Shaping a minibinder for a MerR-type helix-turn-helix protein

The target is an HTH merR-type domain-containing protein from Planctomycetota, possibly just one domain of it: MRSKPIPSLLTPGRIADQLGVPLPRVLYILSTRPHIRPSARAGCLRLFNNEAVARIRHELNAIDARKGVPHEEQ

The starting design is a helical minibinder of 93 residues: GNFAEGYSEEYVRKFRQNLINLLDDILRVEPRAMSESIQRRIRRIKEEAKEEFSIEELREELKRLKERIKREGKGLSKDVRRVFLEAIEAFLQ

A model of the two together, with the target as the first chain:
């Protein structure tokens, strides 16, 4: 039996906080990778589940690895 | 919390924090899209999640909130209601 997943629905601002990156980086991924969709949306409110967050992290890591960017850029 | 139900400490902690954050975000985005009664209930559940309410007690409160939102015909846009119900349902799974 698999353990029960922890429920999580995050706004882009919460995603940025959780990933430790500036919000504009998260927004860039969301605007350029349309396959990463919110689980629920009403106007400005967009809520993303853990799978979407993992996809965003993957995209950011791929960009950083390609450019050799150190973490914690100001 | 109700650890006898098989919830790990990490699960309980993250469930509570994720729920608090969701309810805060709901209250911030469209406060006028909800009746004052629903807003008060959301704030109460947020406070219960900060305290020692068990996961099962929080789920019962969320179930009641869900039914209250479904019955609320006026004061909520259709899209806002759907988002709130979907978000609450994620925590009832």

The site takes in a target loop running from Lys4 to Thr11, Arg14 on a helix, and two short strands with their connecting turn, from Ser39 to Leu47. The binder meets it mainly with helices 1 and 4. All structures and changes in binding described here come from a computer model scoring predicted interfaces, not from measurement. Each step makes substitutions in the binder and is compared with the parent sequence, meaning the best design so far.

The first step puts glutamate in place of Lys14 and glutamine in place of Glu61. The variant ranks about level with the parent sequence, and neither substitution is kept. Binder position 14, on helix 1, rests against target Ile6 with either side chain, which suggests that the contact uses the carbon stem more than the charged tip. Position 61, on helix 3, makes no lasting contact with the target in either form.

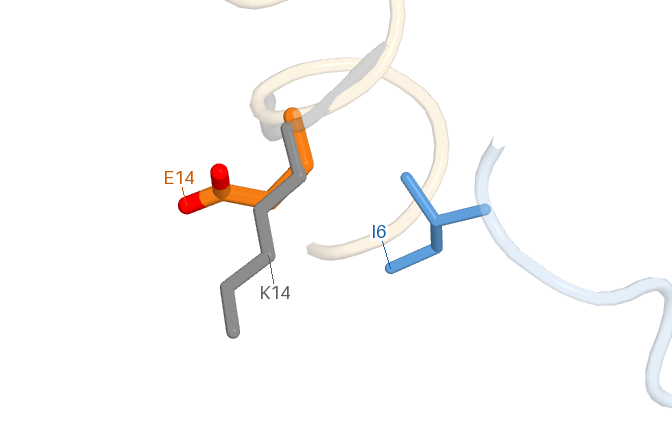
Glutamate in place of binder Lys14 beside target Ile6, with the old side chain gray, the new one orange and the target's residues blue. Here and below, any dashes link polar atoms that lie close in one sampled model; a bond that most other predictions lack is treated as absent in the text.

Next comes glutamate in place of Ala90, on helix 4. The score is essentially unchanged, so alanine stays. Alanine lies against target Leu9, and the longer glutamate reaches Pro7 as well. There is evidently room here, but a carboxylate probably has little to offer two nonpolar neighbors.

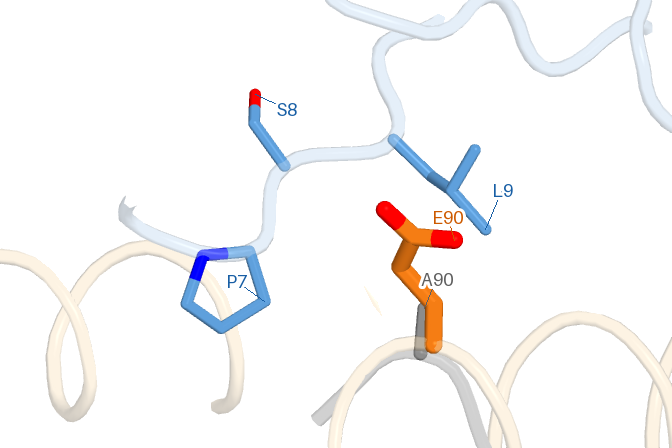
Glutamate in place of binder Ala90, with target Pro7, Ser8 and Leu9.

Histidine in place of Val83, together with isoleucine in place of Glu86, ranks far lower and is discarded. The model can no longer place the binder with confidence. In the parent sequence these helix 4 residues face the target's strands: Val83 sits against Ala40, Arg41, Ala42 and Leu45, while Glu86 only grazes Leu9, Ser39 and Ala40. A bulky ring could crowd the space that valine occupies, though this step cannot separate the two substitutions.

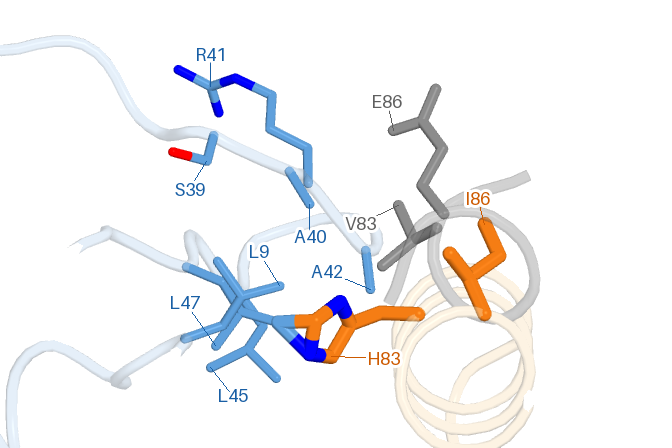
Histidine in place of binder Val83 and isoleucine in place of Glu86, with target Leu9, Ser39 to Ala42, Leu45 and Leu47.

With glutamate in place of Lys14 and tyrosine in place of Phe15, the design ranks higher and becomes the parent sequence. The partners stay the same, target Ile6 for position 14 and target Pro7 for position 15, so the contacts do not explain the gain. Tyrosine retains an aromatic face, which suits a proline ring, and adds a hydroxyl. Since Glu14 made little difference in the first step, tyrosine is the likelier contributor, but it is never tested alone.

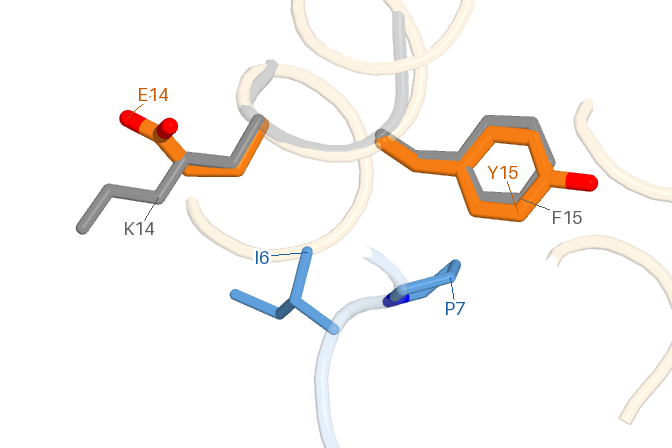
Tyrosine in place of binder Phe15 and glutamate in place of Lys14, with target Ile6 and Pro7.

The following step has phenylalanine in place of both Tyr11 and Arg82. It is far inferior by the score, and the parent sequence stands. Binder Tyr11, on helix 1, had covered target Ile6 and Pro7, and Arg82, on helix 4, had just brushed target Arg41; the variant has no reliable predicted placement. Losing the tyrosine hydroxyl could be responsible, as could exchanging a charged side chain for a hydrophobic ring.

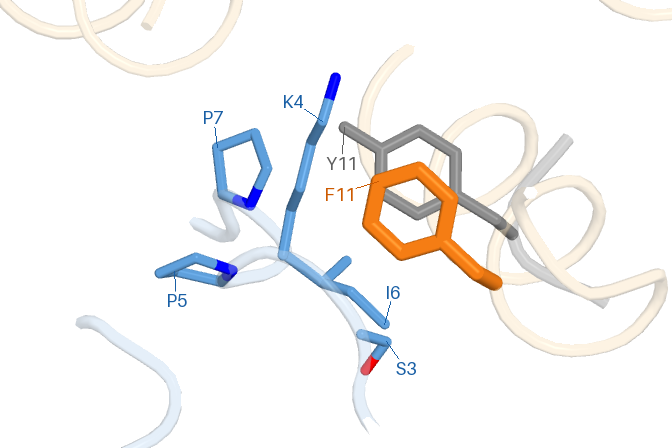
Phenylalanine in place of binder Tyr11, with target Ser3 to Pro7.

Asparagine in place of Asp25 ranks far lower and is not kept. On helix 1, binder Asp25 touches target Thr11 and Arg14 and forms a salt bridge with the arginine. Asparagine is almost the same shape but neutral, and with it the model finds no convincing complex. This is good reason to infer that the negative charge matters.

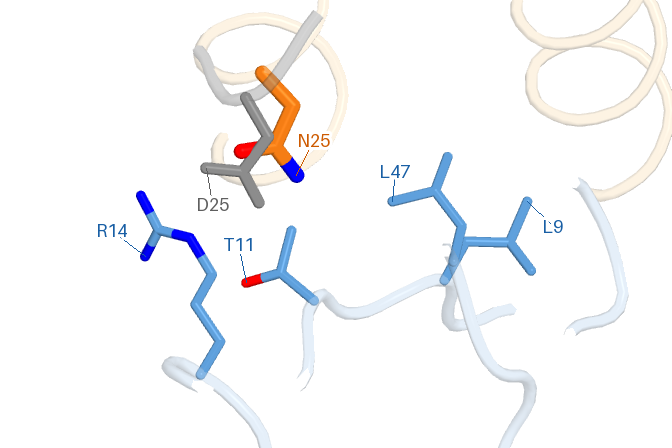
Asparagine in place of binder Asp25, with target Leu9, Thr11, Arg14 and Leu47.

Histidine in place of Val80, on helix 4, is superior by the score and is carried forward. Valine hardly reached target Ala42, whereas the longer, flat histidine lies against it. Elsewhere, binder Asp25 gains a hydrogen bond to target Thr11, binder Phe84 meets target Leu45, and binder Arg28 no longer sits close to the similarly charged target Arg14. A better fit at this edge may let the whole binder settle differently.

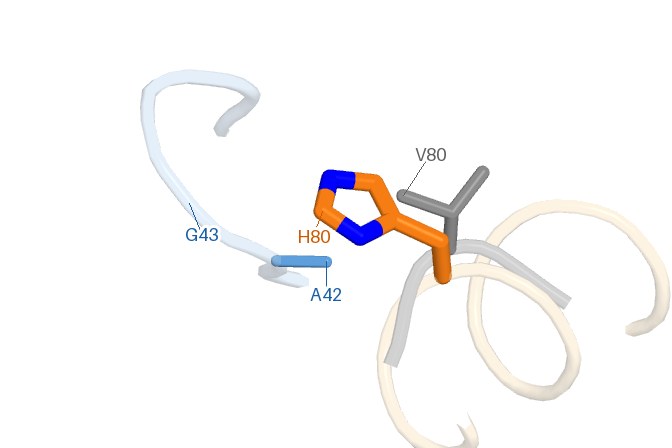
Histidine in place of binder Val80, with target Ala42 and Gly43.

Aspartate in place of Asn21, paired with methionine in place of Glu30, ranks far lower, so both are dropped. No dependable binding arrangement emerges. In the parent sequence, Asn21 on helix 1 lies against target Arg14. Glu30, in the loop after that helix, touches target Cys44 and Leu45 and hydrogen bonds to their backbone. Methionine is a poor substitute for a carboxylate in such bonds, a plausible cause of the loss, although Asp21 may contribute.

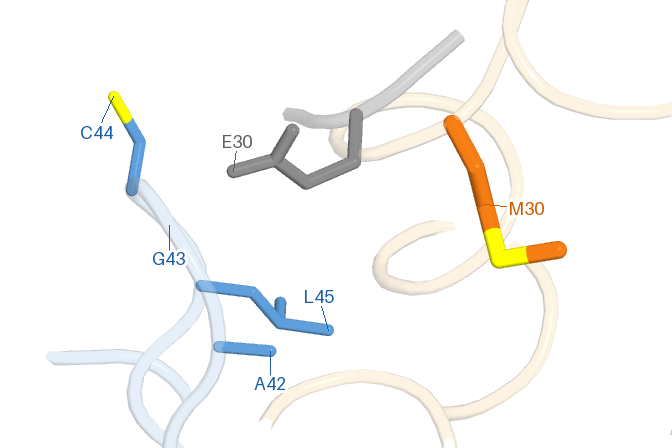
Methionine in place of binder Glu30, overlaid on the parent's pose, with target Ala42 to Leu45.

Valine in place of His80 and isoleucine in place of Val83 give a design that is far inferior by the score, and it is set aside. His80 had contacted target Ala42, and Val83 had contacted Ala40, Arg41 and Ala42; now the binder's position is uncertain. The variant differs from the previous parent sequence only by Ile83, so undoing the histidine gain is unlikely to be the whole explanation. Even one extra carbon at position 83 appears to be too much.

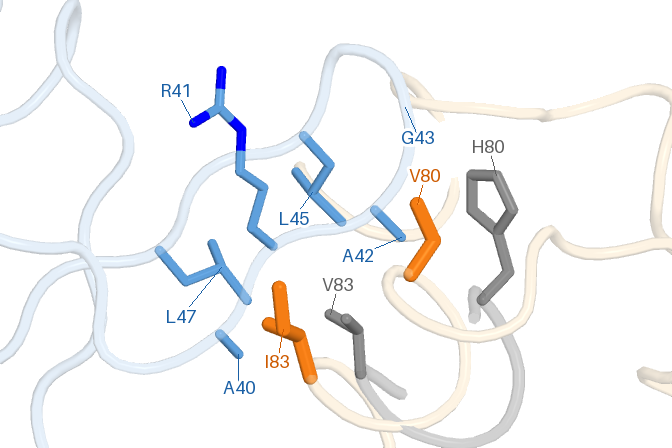
Isoleucine in place of binder Val83 and valine in place of His80, overlaid on the parent's pose, with target Ala40 to Gly43, Leu45 and Leu47.

Another step puts serine in place of Asn21 and tyrosine in place of Glu30. It ranks far lower and is not adopted. Serine still touches target Arg14, and tyrosine keeps the contacts with target Cys44 and Leu45 while adding a hydrogen bond to the backbone of Ala42. However, binder Asp25 loses its hydrogen bond to target Thr11, and binder Phe84 leaves target Leu45. A local gain can come with losses elsewhere, and here either substitution could cause them.

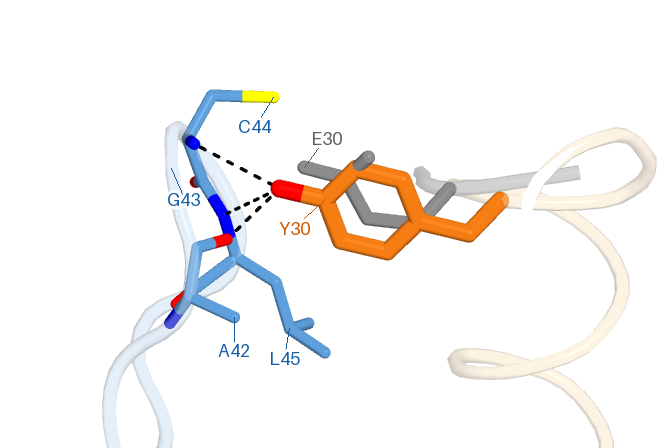
Tyrosine in place of binder Glu30, with target Ala42 to Leu45.

Asparagine in place of Phe91, near the end of helix 4, is far inferior by the score, and phenylalanine remains. Its ring lies against target Pro7, which binder Tyr11 and Tyr15 also contact. A small polar amide cannot supply that broad nonpolar surface, which probably explains why the model loses confidence in the complex.

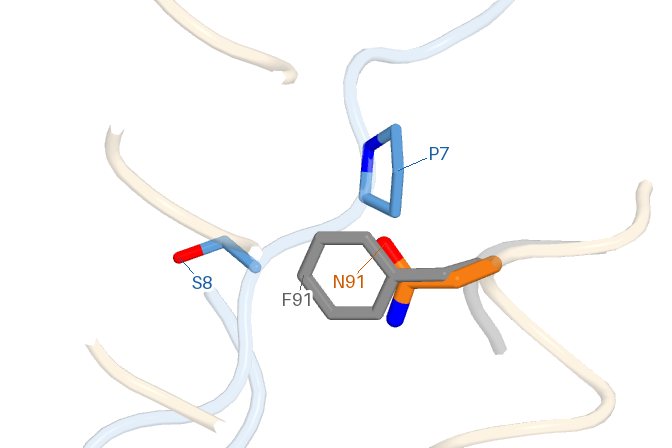
Asparagine in place of binder Phe91, overlaid on the parent's pose, with target Pro7 and Ser8.

With alanine in place of Val83 and isoleucine in place of Glu86, the design ranks higher, and both substitutions enter the parent sequence. Alanine only skims target Ala40, Arg41 and Ala42, while isoleucine makes a firm contact with Ala40, which glutamate had scarcely reached. Binder Glu30 also picks up target Gly43, though Asp25 gives up its hydrogen bond to target Thr11. A smaller residue at 83 may make room for the hydrophobic one at 86, but neither earns the credit alone. Ile86 also appeared with His83, so that earlier loss now points more toward the histidine.

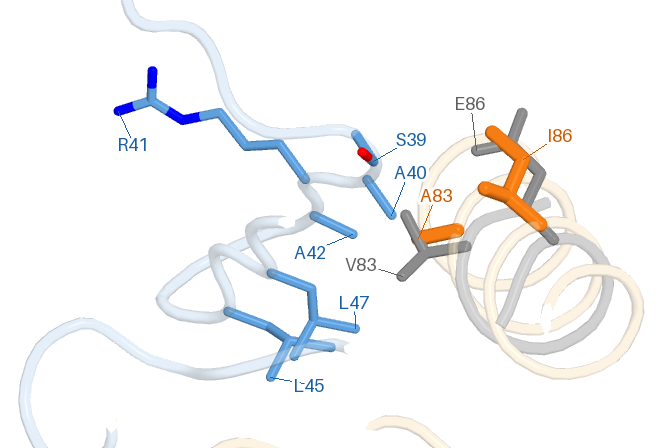
Alanine in place of binder Val83 and isoleucine in place of Glu86, with target Ser39 to Ala42, Leu45 and Leu47.

Tyrosine in place of Glu30, this time alone, ranks lower and is rejected. Glutamate touches target Gly43, Cys44 and Leu45 and hydrogen bonds to the backbone of Cys44 and Leu45. Tyrosine bonds to the backbone of Ala42 and Cys44 instead, and lies against Ala42 and Leu45. Binder Val29 loses target Cys44, and binder Gln93 loses its backbone hydrogen bond to target Lys4. The large ring seems to fit this turn less well and to shift the binder.

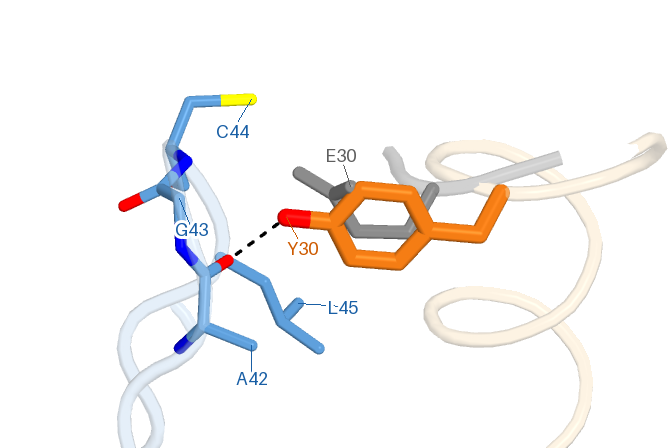
Tyrosine in place of binder Glu30, shown with target Ala42, Gly43, Cys44 and Leu45.

Isoleucine in place of His80 is inferior by the score, so histidine stays. Isoleucine still meets target Ala42, as binder Ala83 now does too. Yet binder Tyr11 loses target Pro7, and binder Glu30 loses both target Gly43 and its hydrogen bond to the Cys44 backbone. With valine and isoleucine both behind histidine, this position seems to prefer a flat, polar ring to a branched hydrocarbon.

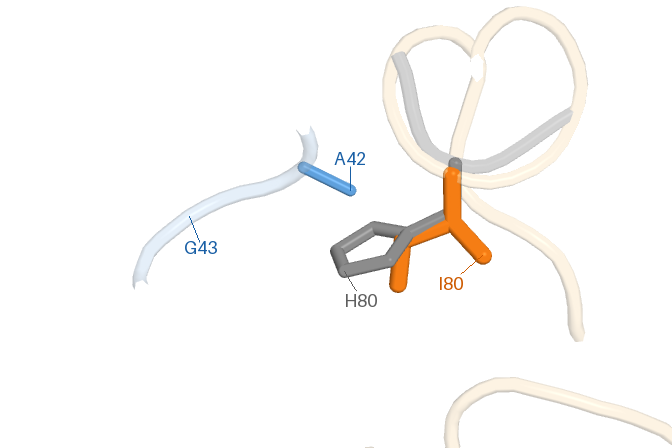
Isoleucine in place of binder His80, with target Ala42 and Gly43.

Lysine in place of Phe91 ranks far lower and is discarded. The ring contact with target Pro7 is gone, and the predicted placement becomes unreliable. Lysine has a long carbon stem, but it is flexible and charged at the tip. Like asparagine, it apparently cannot stand in for an aromatic face.

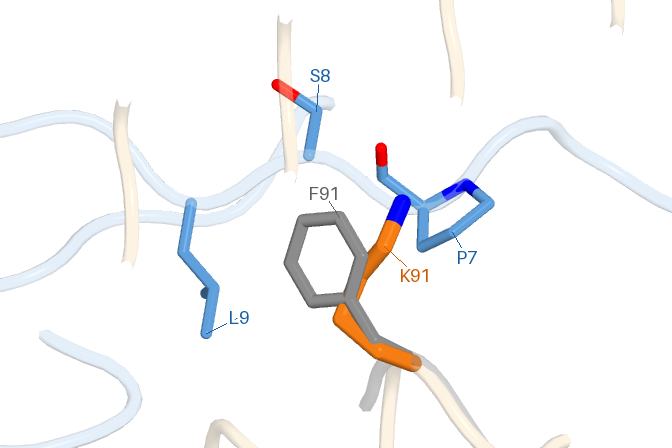
Lysine in place of binder Phe91, overlaid on the parent's pose, with target Pro7, Ser8 and Leu9.

Glutamate in place of Asp25, combined with glycine in place of Ala90, is far inferior by the score; neither is kept. The model offers no trustworthy complex to inspect. Glutamate preserves the charge but is longer, which could misalign the salt bridge to target Arg14. Glycine removes the methyl group that touched target Leu9 and tends to loosen helices. Either effect could account for the result.

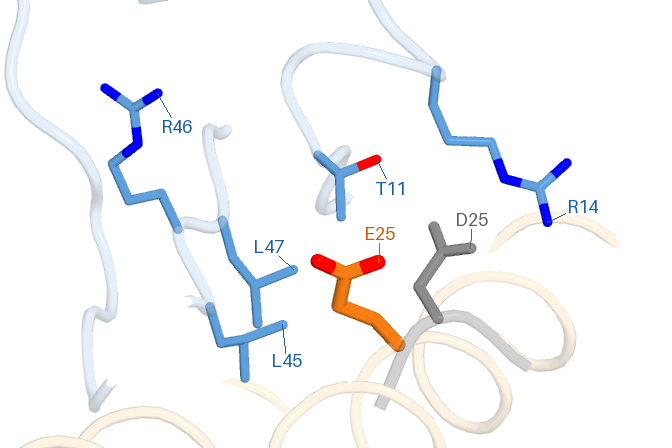
Glutamate in place of binder Asp25, overlaid on the parent's pose, with target Thr11, Arg14 and Leu45 to Leu47.

Lysine in place of Tyr11 and leucine in place of Phe91 rank far lower together, leaving the parent sequence as it is. Tyr11 had contacted target Ile6 and Pro7, and Phe91 had contacted Pro7. With two aromatic rings removed from around that proline, the binder has no well-defined position. This fits the other results at both positions, but does not show whether leucine alone would be tolerated.

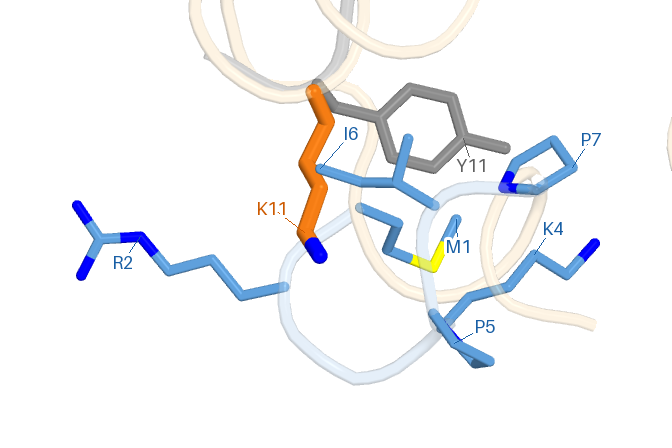
Lysine in place of binder Tyr11, overlaid on the parent's pose, with target Met1, Arg2 and Lys4 to Pro7.

Lysine in place of Glu10, along with glutamine in place of Ala87, ranks far lower and is not retained. The original contacts are faint: Glu10 on helix 1 grazes target Ile6, and Ala87 on helix 4 grazes target Leu9 and Leu47. Even so, the model cannot settle on a complex. Glutamine may be too large and polar to sit beside the two leucines, or the charge reversal may be unwelcome near the target's basic N-terminal stretch.

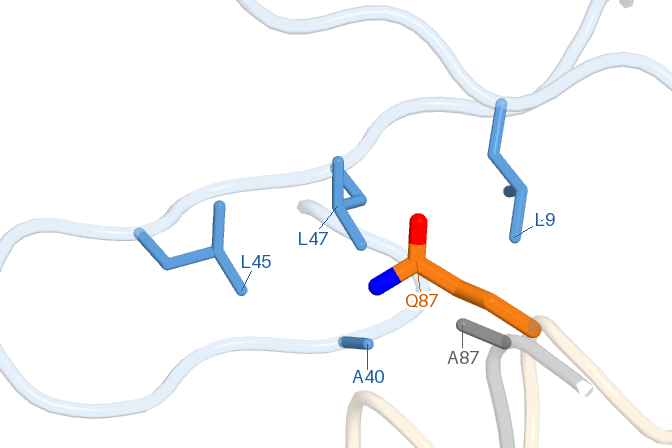
Glutamine in place of binder Ala87, overlaid on the parent's pose, with target Leu9, Ala40, Leu45 and Leu47.

The best design overall carries Glu14, Tyr15, His80, Ala83 and Ile86. It ranks far higher than the starting design and has a confidently predicted interface: GNFAEGYSEEYVREYRQNLINLLDDILRVEPRAMSESIQRRIRRIKEEAKEEFSIEELREELKRLKERIKREGKGLSKDHRRAFLIAIEAFLQ

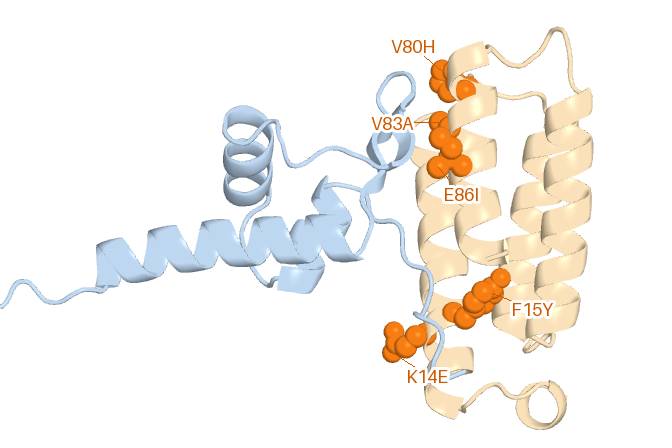
The whole final complex, with the target pale blue, the binder pale orange and the side chains that differ from the start as orange spheres.

The predictions favor a binder that surrounds target Pro7 with aromatic rings, here Tyr11, Tyr15 and Phe91, while binder Asn18 hydrogen bonds to the proline's backbone. They favor aspartate at binder position 25, opposite target Arg14, and glutamate at 30, against the backbone of target Cys44 and Leu45. Binder Leu22, Val29, Phe84 and Ala90 supply nonpolar contacts to the target's leucines. Along the target's Ala40 to Ala42, the preferred combination is histidine at 80, a small residue at 83 and isoleucine at 86.

The substitutions to avoid, by these predictions, are polar or charged residues at 91, a neutral amide at 25, tyrosine at 30, branched hydrocarbons at 80 and anything larger than valine at 83. Tyr11, Asn21 and Ala87 are also safest left alone, although they were changed only alongside other residues.